User: The target is an MmcQ/YjbR family DNA-binding protein: MASAESFTRIAIALPDTVSAPHFDRTAFRVKRIFATLAGDGLSANIKFELDEQEFKCQLAPDLFQAIDNGWGRQGWTTMWLAPATDEDVQAALRMAHGHALGPAKKKR

The starting binder is: PPEESAAELDLRMFRDWKRLKRELRAAAAAAGGDDDEEGFNEAVMTRLREAFREKFRGYYAARASQ

The predicted pose of the binder on its target:
Amino acid sequence: MASAESFTRIAIALPDTVSAPHFDRTAFRVKRIFATLAGDGLSANIKFELDEQEFKCQLAPDLFQAIDNGWGRQGWTTMWLAPATDEDVQAALRMAHGHALGPAKKKR
Amino acid sequence: PPEESAAELDLRMFRDWKRLKRELRAAAAAAGGDDDEEGFNEAVMTRLREAFREKFRGYYAARASQ
Repeated sequence: MASAESFTRIAIALPDTVSAPHFDRTAFRVKRIFATLAGDGLSANIKFELDEQEFKCQLAPDLFQAIDNGWGRQGWTTMWLAPATDEDVQAALRMAHGHALGPAKKKR
Repeated sequence: PPEESAAELDLRMFRDWKRLKRELRAAAAAAGGDDDEEGFNEAVMTRLREAFREKFRGYYAARASQ
């Protein structure tokens, strides 16, 4: 079972990742913010590419839901931590971190 | 082959998801042309989930037992 503590530990272990307060959340970034942790510790928001977001939300809809606004349409996705394993968290964060580390993706 | 990590498995599943989606969309279009985009997309997604669940049955069985 994942938690705010395990989410944070996994995120900061990724290469070049730092955390900082971001409004009422904790943000994790390299060049760009790729994840935020809610202040209550129950969920996190993770930036996926749109096809990654579809994949996660379709295969694990209990864990992942696209945010219902313009942020969600850009790939921001809520992950619920209690039903997730630490392996689920690591896989999701590694996917999002990979895009935040490299050059910006070309427009479609 | 070396043991695959959870993150490596996730990436392999994602690559297969994209490939299967392309194949199923192409097959659906060839079978009958469809003006109802919402119905077409939902039919493809249903088939994709089914095919993907079958191909990765071991993964889903392991998750269901947790």

All structures and substitution effects here are computed predictions, not measurements.

The first candidate is W17N. Binder W17 hydrogen-bonds to target E54 and rests against E54, F55 and Q58. What is the verdict?

Reply: Strongly detrimental, by prediction. The binder cannot be placed on the target with confidence. Asparagine is probably too small and polar to replace the broad indole ring. The starting design remains the parent.

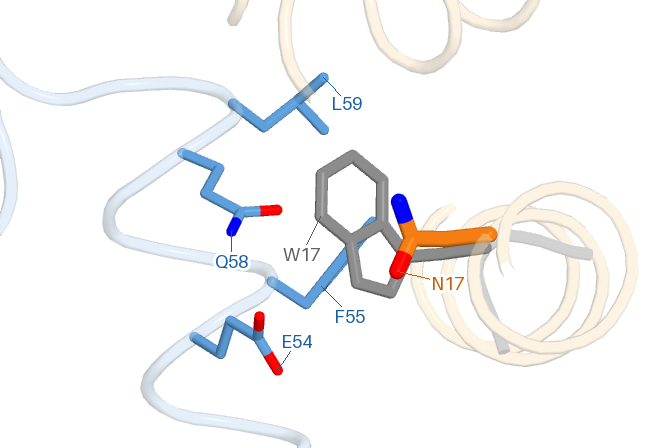
W17N beside target E54, F55, Q58 and L59, with the old side chain gray, the new one orange and target residues blue. Dashes in these pictures mark polar contacts in a single prediction; the description keeps to bonds found in a majority of the models.

User: Binder A7 touches target R94, M13 touches F55 and L59, R49 hydrogen-bonds to Q58, and R63 pairs with D88. Is A7Y+M13I+R49H+R63Y a stronger or weaker binder than the parent?

Reply: A weaker one, as modelled. Y7 reaches target A91, R94 and M95, but I13 keeps only F55, H49 has no stable partner, and Y63 just grazes L59. Losing both arginines' polar contacts may outweigh the added packing, though no single substitution can be blamed.

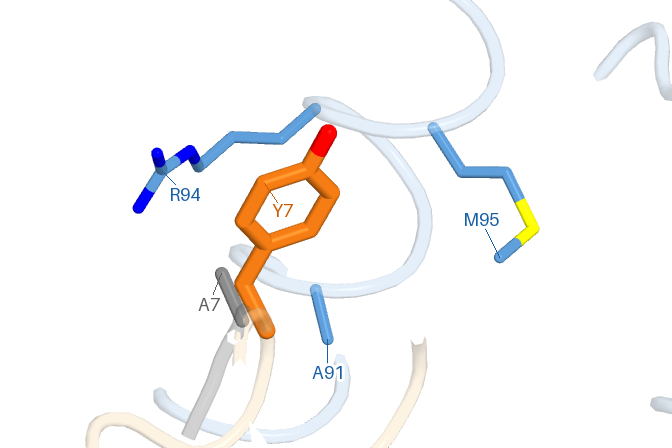
A7Y with target A91, R94 and M95.

User: Binder P1 has no lasting target contact, and Y60 lies against target L59. Does P1N+Y60F improve predicted binding?

Reply: Yes, and it becomes the parent. N1 stays free and F60 still meets target L59. A ring without a hydroxyl may suit that leucine better, but the contacts are unchanged and either substitution could be responsible.

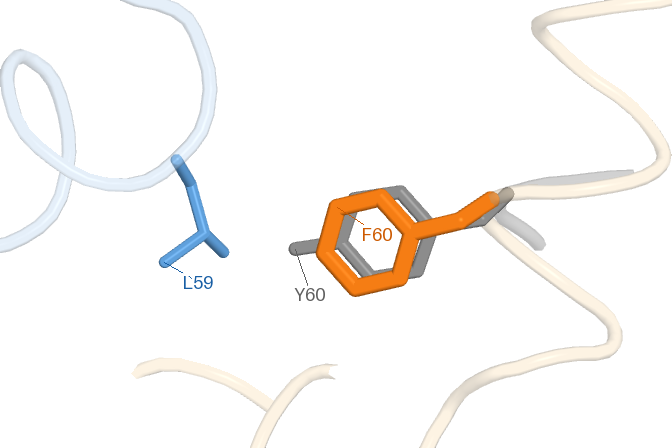
Y60F with target L59.

User: Binder K21 lies along target E54 and forms a salt bridge with it, while A61 is off the interface. Would you expect K21S+A61E to help?

Reply: No, it should hinder engagement. Neither new residue holds on to the target. Serine is short and uncharged, so the missing salt bridge is the likely cause, although A61E may contribute.

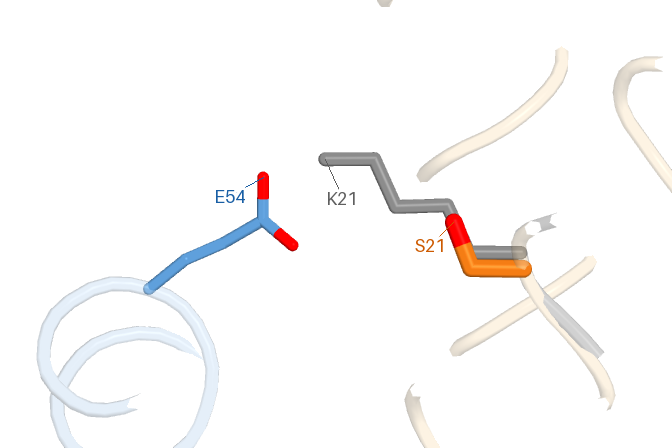
K21S with target E54.

User: Binder D10 forms a salt bridge with target K56 and touches A91, and binder R49 hydrogen-bonds to Q58. How does D10Y+R49L compare with the parent?

Reply: It is predicted to bind far more weakly. Y10 meets target L59 and A91 and hydrogen-bonds to D88, while L49 only brushes Q58. These contacts apparently cannot make up for the lost polar pairings, or tyrosine's bulk fits poorly.

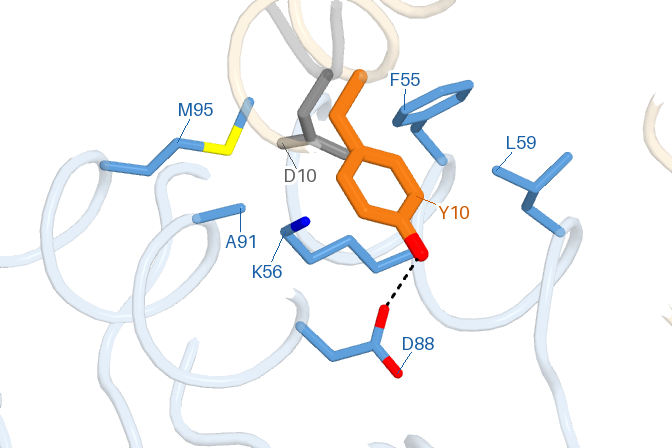
D10Y with target K56, L59, D88 and A91 among its neighbors.

User: Binder L11 grazes target M95, A27 and E37 have no stable partners, and F52 sits against target F55 and L59. What is the verdict on L11Q+A27E+E37D+F52V?

Reply: Beneficial, by prediction, so all four carry forward. V52 keeps only target L59, Q11 still grazes M95, and the other two stay free. Binder W17 shifts toward target D51 and moves its hydrogen bond from E54 to Q58, and binder M45 gains a backbone hydrogen bond with Q58. The smaller valine may let the helices resettle, but its effect is not isolated.

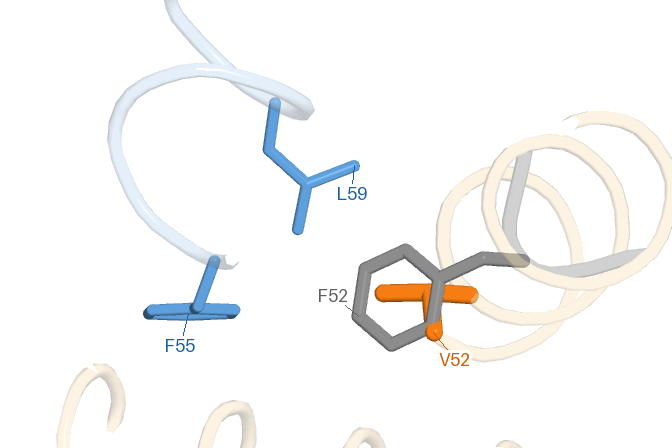
F52V with target F55 and L59.

User: In this parent, binder K21 still pairs with target E54. Is K21I a stronger or weaker binder?

Reply: A much weaker one, as modelled. I21 makes no lasting contact, and the backbone hydrogen bond between binder M45 and target Q58 disappears. Together with the serine candidate, this suggests that position 21 needs a positive charge that reaches E54.

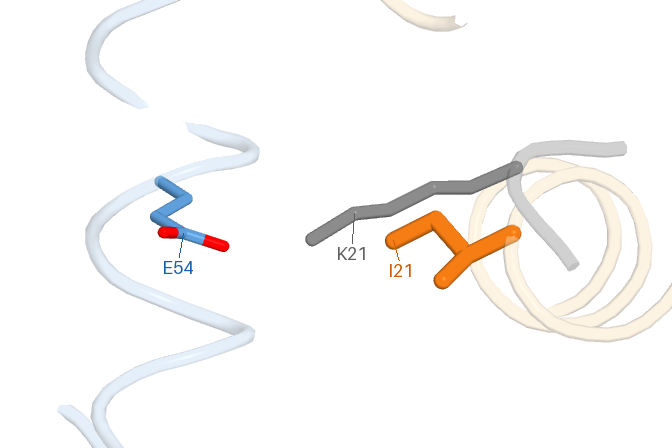
K21I with target E54.

User: Binder D35 lies in a loop, with no stable target contact. Does D35V improve binding?

Reply: Yes, it is predicted to, and it becomes the parent. V35 is also off the interface. Binder W17 returns to hydrogen-bonding with target E54 and resting on Q58 and L59, while binder M45 loses its backbone hydrogen bond. The contacts do not explain how this distant substitution helps.

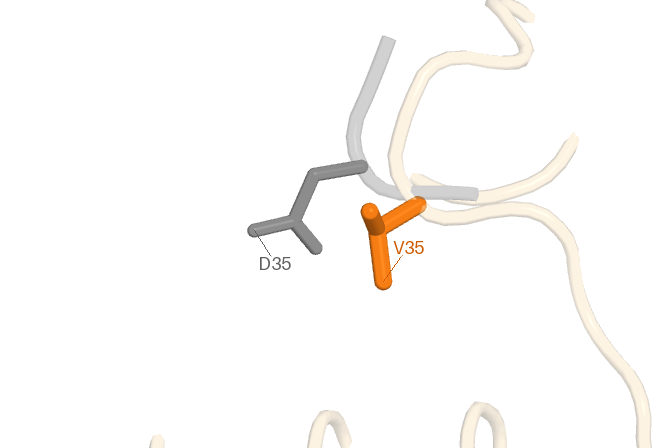
D35V, with no target residue near enough to show.

User: Binder F14 nestles among target D51, E52, F55 and M95, and F60 touches L59. Binder Y59 and Q66 skim target D88 and T85, respectively. Would you expect F14E+Y59H+F60M+Q66Y to help?

Reply: No, it should hinder engagement severely. No reliable bound arrangement emerges. F14E is a plausible culprit, since it puts a negative charge beside two target acids and a hydrophobic patch, but three other substitutions accompany it.

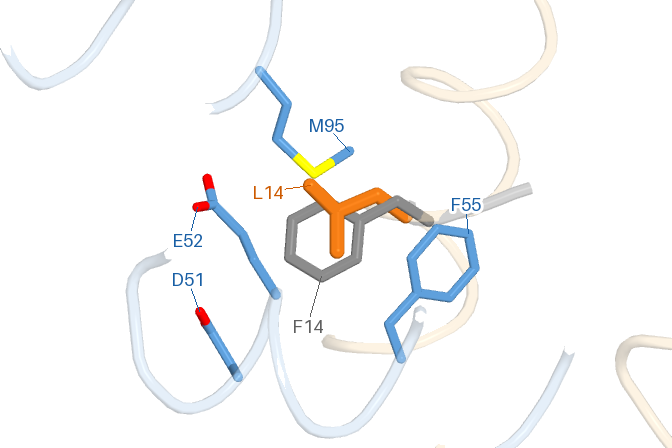
F14L with target D51, E52, F55 and M95.

User: How about F14L+K21R+R53L+F60H, which changes that same F14 and F60, the K21 salt bridge, and binder R53, which touches target L59 and hydrogen-bonds to its backbone?

Reply: Correction needed to the order of candidates; the complete conversation follows from the start.

User: The target is an MmcQ/YjbR family DNA-binding protein, with the sequences given above, and the parent now carries D35V. Would you expect F14L+K21R+R53L+F60H to help?

Reply: No, it should hinder engagement severely. L14 loses target D51, L53 loses the backbone hydrogen bond, and H60 and V52 both let go of L59, while R21 keeps the E54 salt bridge. Thinner aromatic packing and the missing hydrogen bond are plausible causes, but they cannot be separated.

User: Binder D10 pairs with target K56 and touches A91. How does D10S compare with the parent?

Reply: It is predicted to bind about equally, so the parent keeps D10. S10 hydrogen-bonds to target K56, which suggests that a small polar side chain can stand in for the salt bridge.

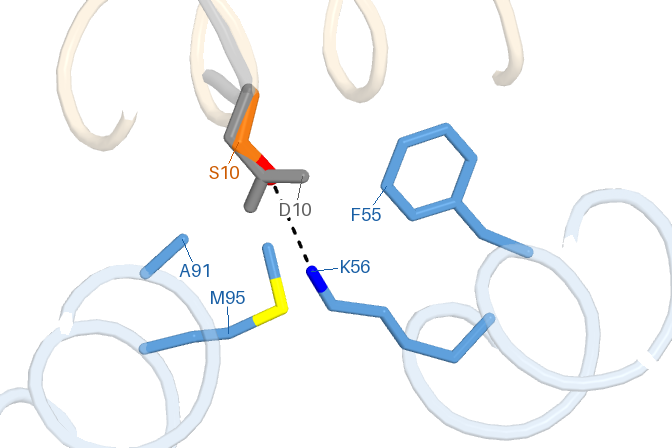
D10S with target F55, K56, A91 and M95.

User: Returning to F14E+Y59H+F60M+Q66Y, does any of it carry forward?

Reply: No. Its predicted binding is far weaker than this parent's, so F14, Y59, F60 and Q66 all stay.

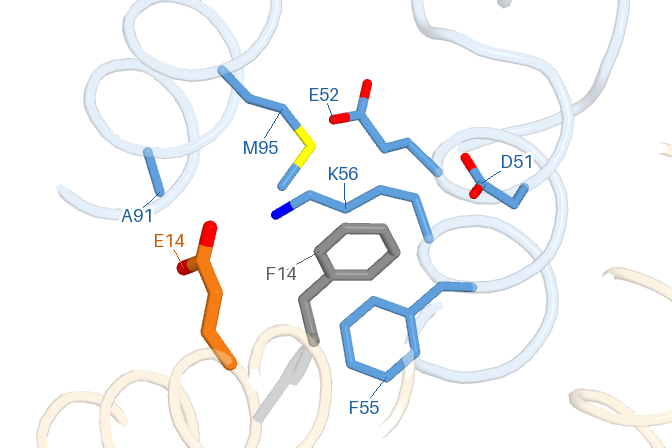
F14E with target D51, E52, F55 and M95 among its neighbors.

User: Binder K18 only brushes target D51. Is K18R a stronger or weaker binder?

Reply: Neither; its modelled binding is about equivalent, and the parent stays. R18 forms a salt bridge with target D51 but also approaches the positive target K107, so attraction and repulsion may cancel.

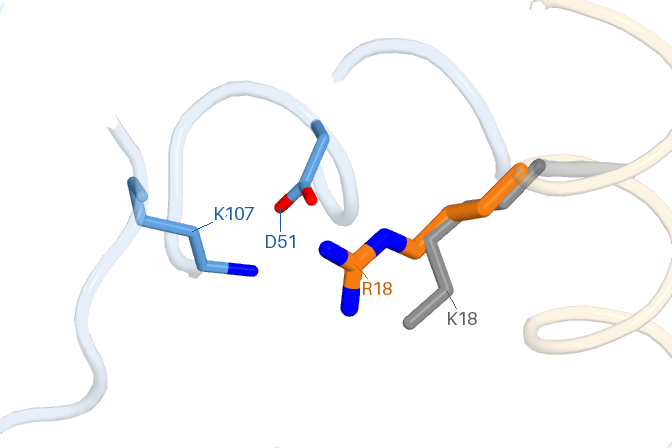
K18R with target D51 and K107.

User: Binder W17 hydrogen-bonds to target E54 and covers E54, F55, Q58 and L59. Does W17Q improve binding?

Reply: No, predicted binding is much worse. Q17 retains only target F55, and binder V52 loses L59. New contacts elsewhere, including a salt bridge from binder K18 to target D51, do not compensate. As with asparagine, an amide seems unable to replace the ring's surface.

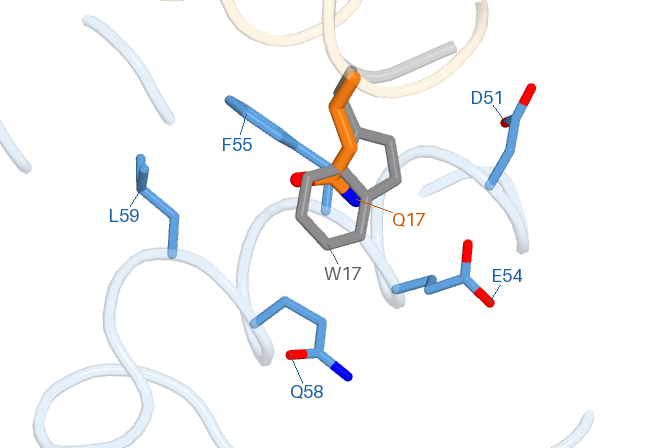
W17Q with target D51, E54, F55, Q58 and L59.

User: Binder D16 has no regular partner on the target. Would you expect D16E to help?

Reply: No, predicted engagement seems unaffected, and D16 stays. E16 keeps the same charge and remains off the interface, which probably explains the indifference.

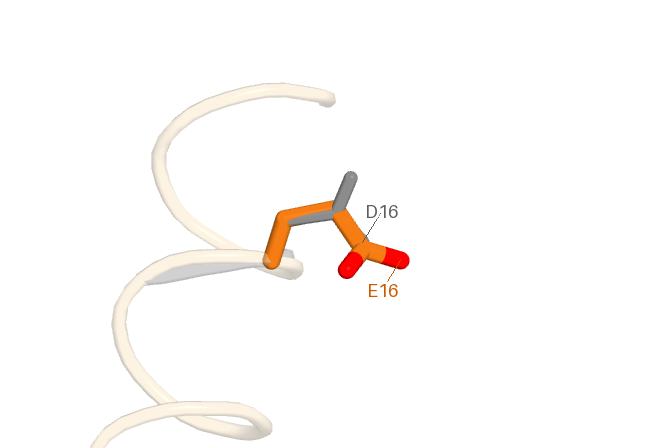
D16E, with no target residue near enough to show.

User: Binder E3 sits in a loop without lasting target contact. How does E3G compare with the parent?

Reply: It is expected to bind much as the parent does, and is not kept. G3 also finds no partner, so this side chain seems to matter little.

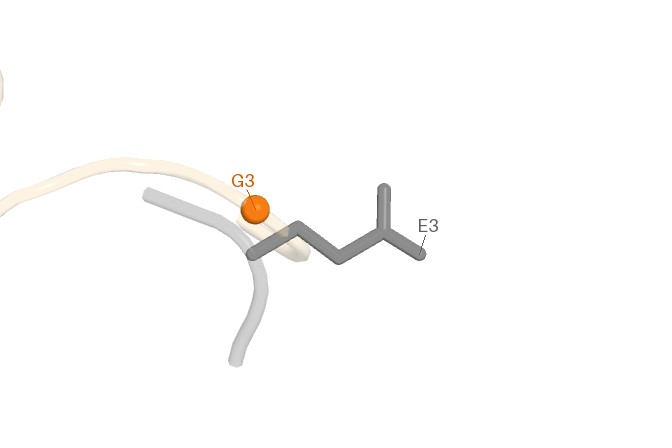
E3G, with no target residue near enough to show.

User: Binder D10 meets target K56 and A91, K21 pairs with E54, M45 lies against E54 and Q58, and R53 holds L59. What is the verdict on D10R+K21R+M45S+R53Q?

Reply: Detrimental, by prediction. R10 trades target K56 for a salt bridge with E87, and R21 pairs with both D51 and E54, but S45 and Q53 only skim their former partners. The new charge pairs may not repay the lost packing and backbone hydrogen bond, though the individual effects are unknown.

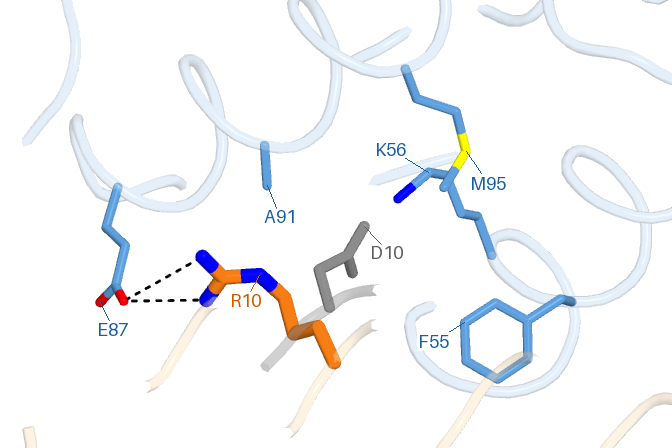
D10R with target F55, K56, E87, A91 and M95.

User: Binder S5 and K55 make no stable target contacts. Does S5T+K55Q improve binding?

Reply: No, it is predicted to be roughly neutral, so the parent stays. T5 just reaches target R94 and binder Q55 stays free, probably too little change to matter.

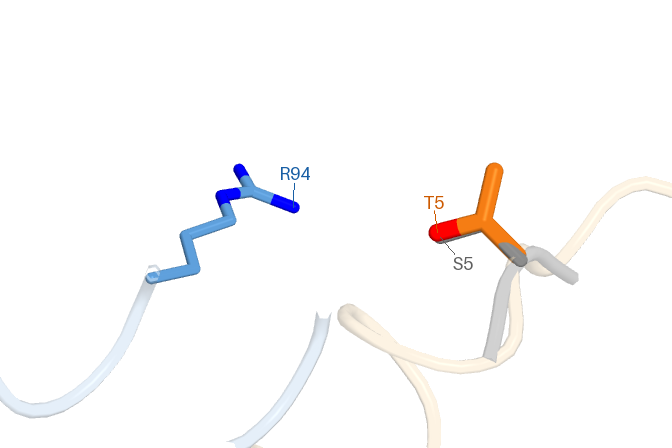
S5T with target R94.

User: Which design is best overall?

Reply: The one carrying P1N+L11Q+A27E+D35V+E37D+F52V+Y60F, which has a confidently modelled interface and is predicted to bind far better than the start: NPEESAAELDQRMFRDWKRLKRELRAEAAAAGGDVDDEGFNEAVMTRLREAVREKFRGYFAARASQ

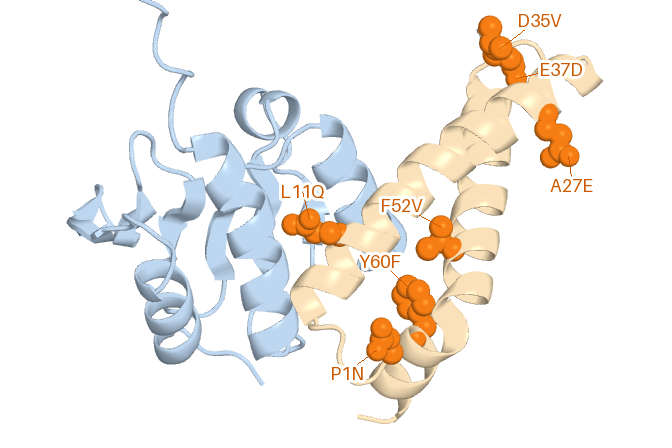
The final complex, with the target pale blue, the binder pale orange and side chains that differ from the start as orange spheres.

User: What does this target want from a binder?

Reply: The predictions favor hydrophobic cover over target F55, L59 and M95, edged with matching polar groups. The clearest needs are on the binder's first helix: a broad aromatic ring at W17 and a positive charge at K21 facing target E54. Position 10 suits a small partner for target K56, either aspartate or serine.

Evidence from combined substitutions also favors aromatic rings at binder F14 and F60, a long nonpolar side chain at M45, and arginines at 49, 53 and 63 for target Q58, the L59 backbone and D88, respectively. Valine suffices at binder position 52.

The predictions argue against amides at 17, uncharged residues at 21 and, less certainly, an acid at 14 or bulk at 10. An extra salt bridge does not guarantee a gain, while a substitution away from the interface can still help.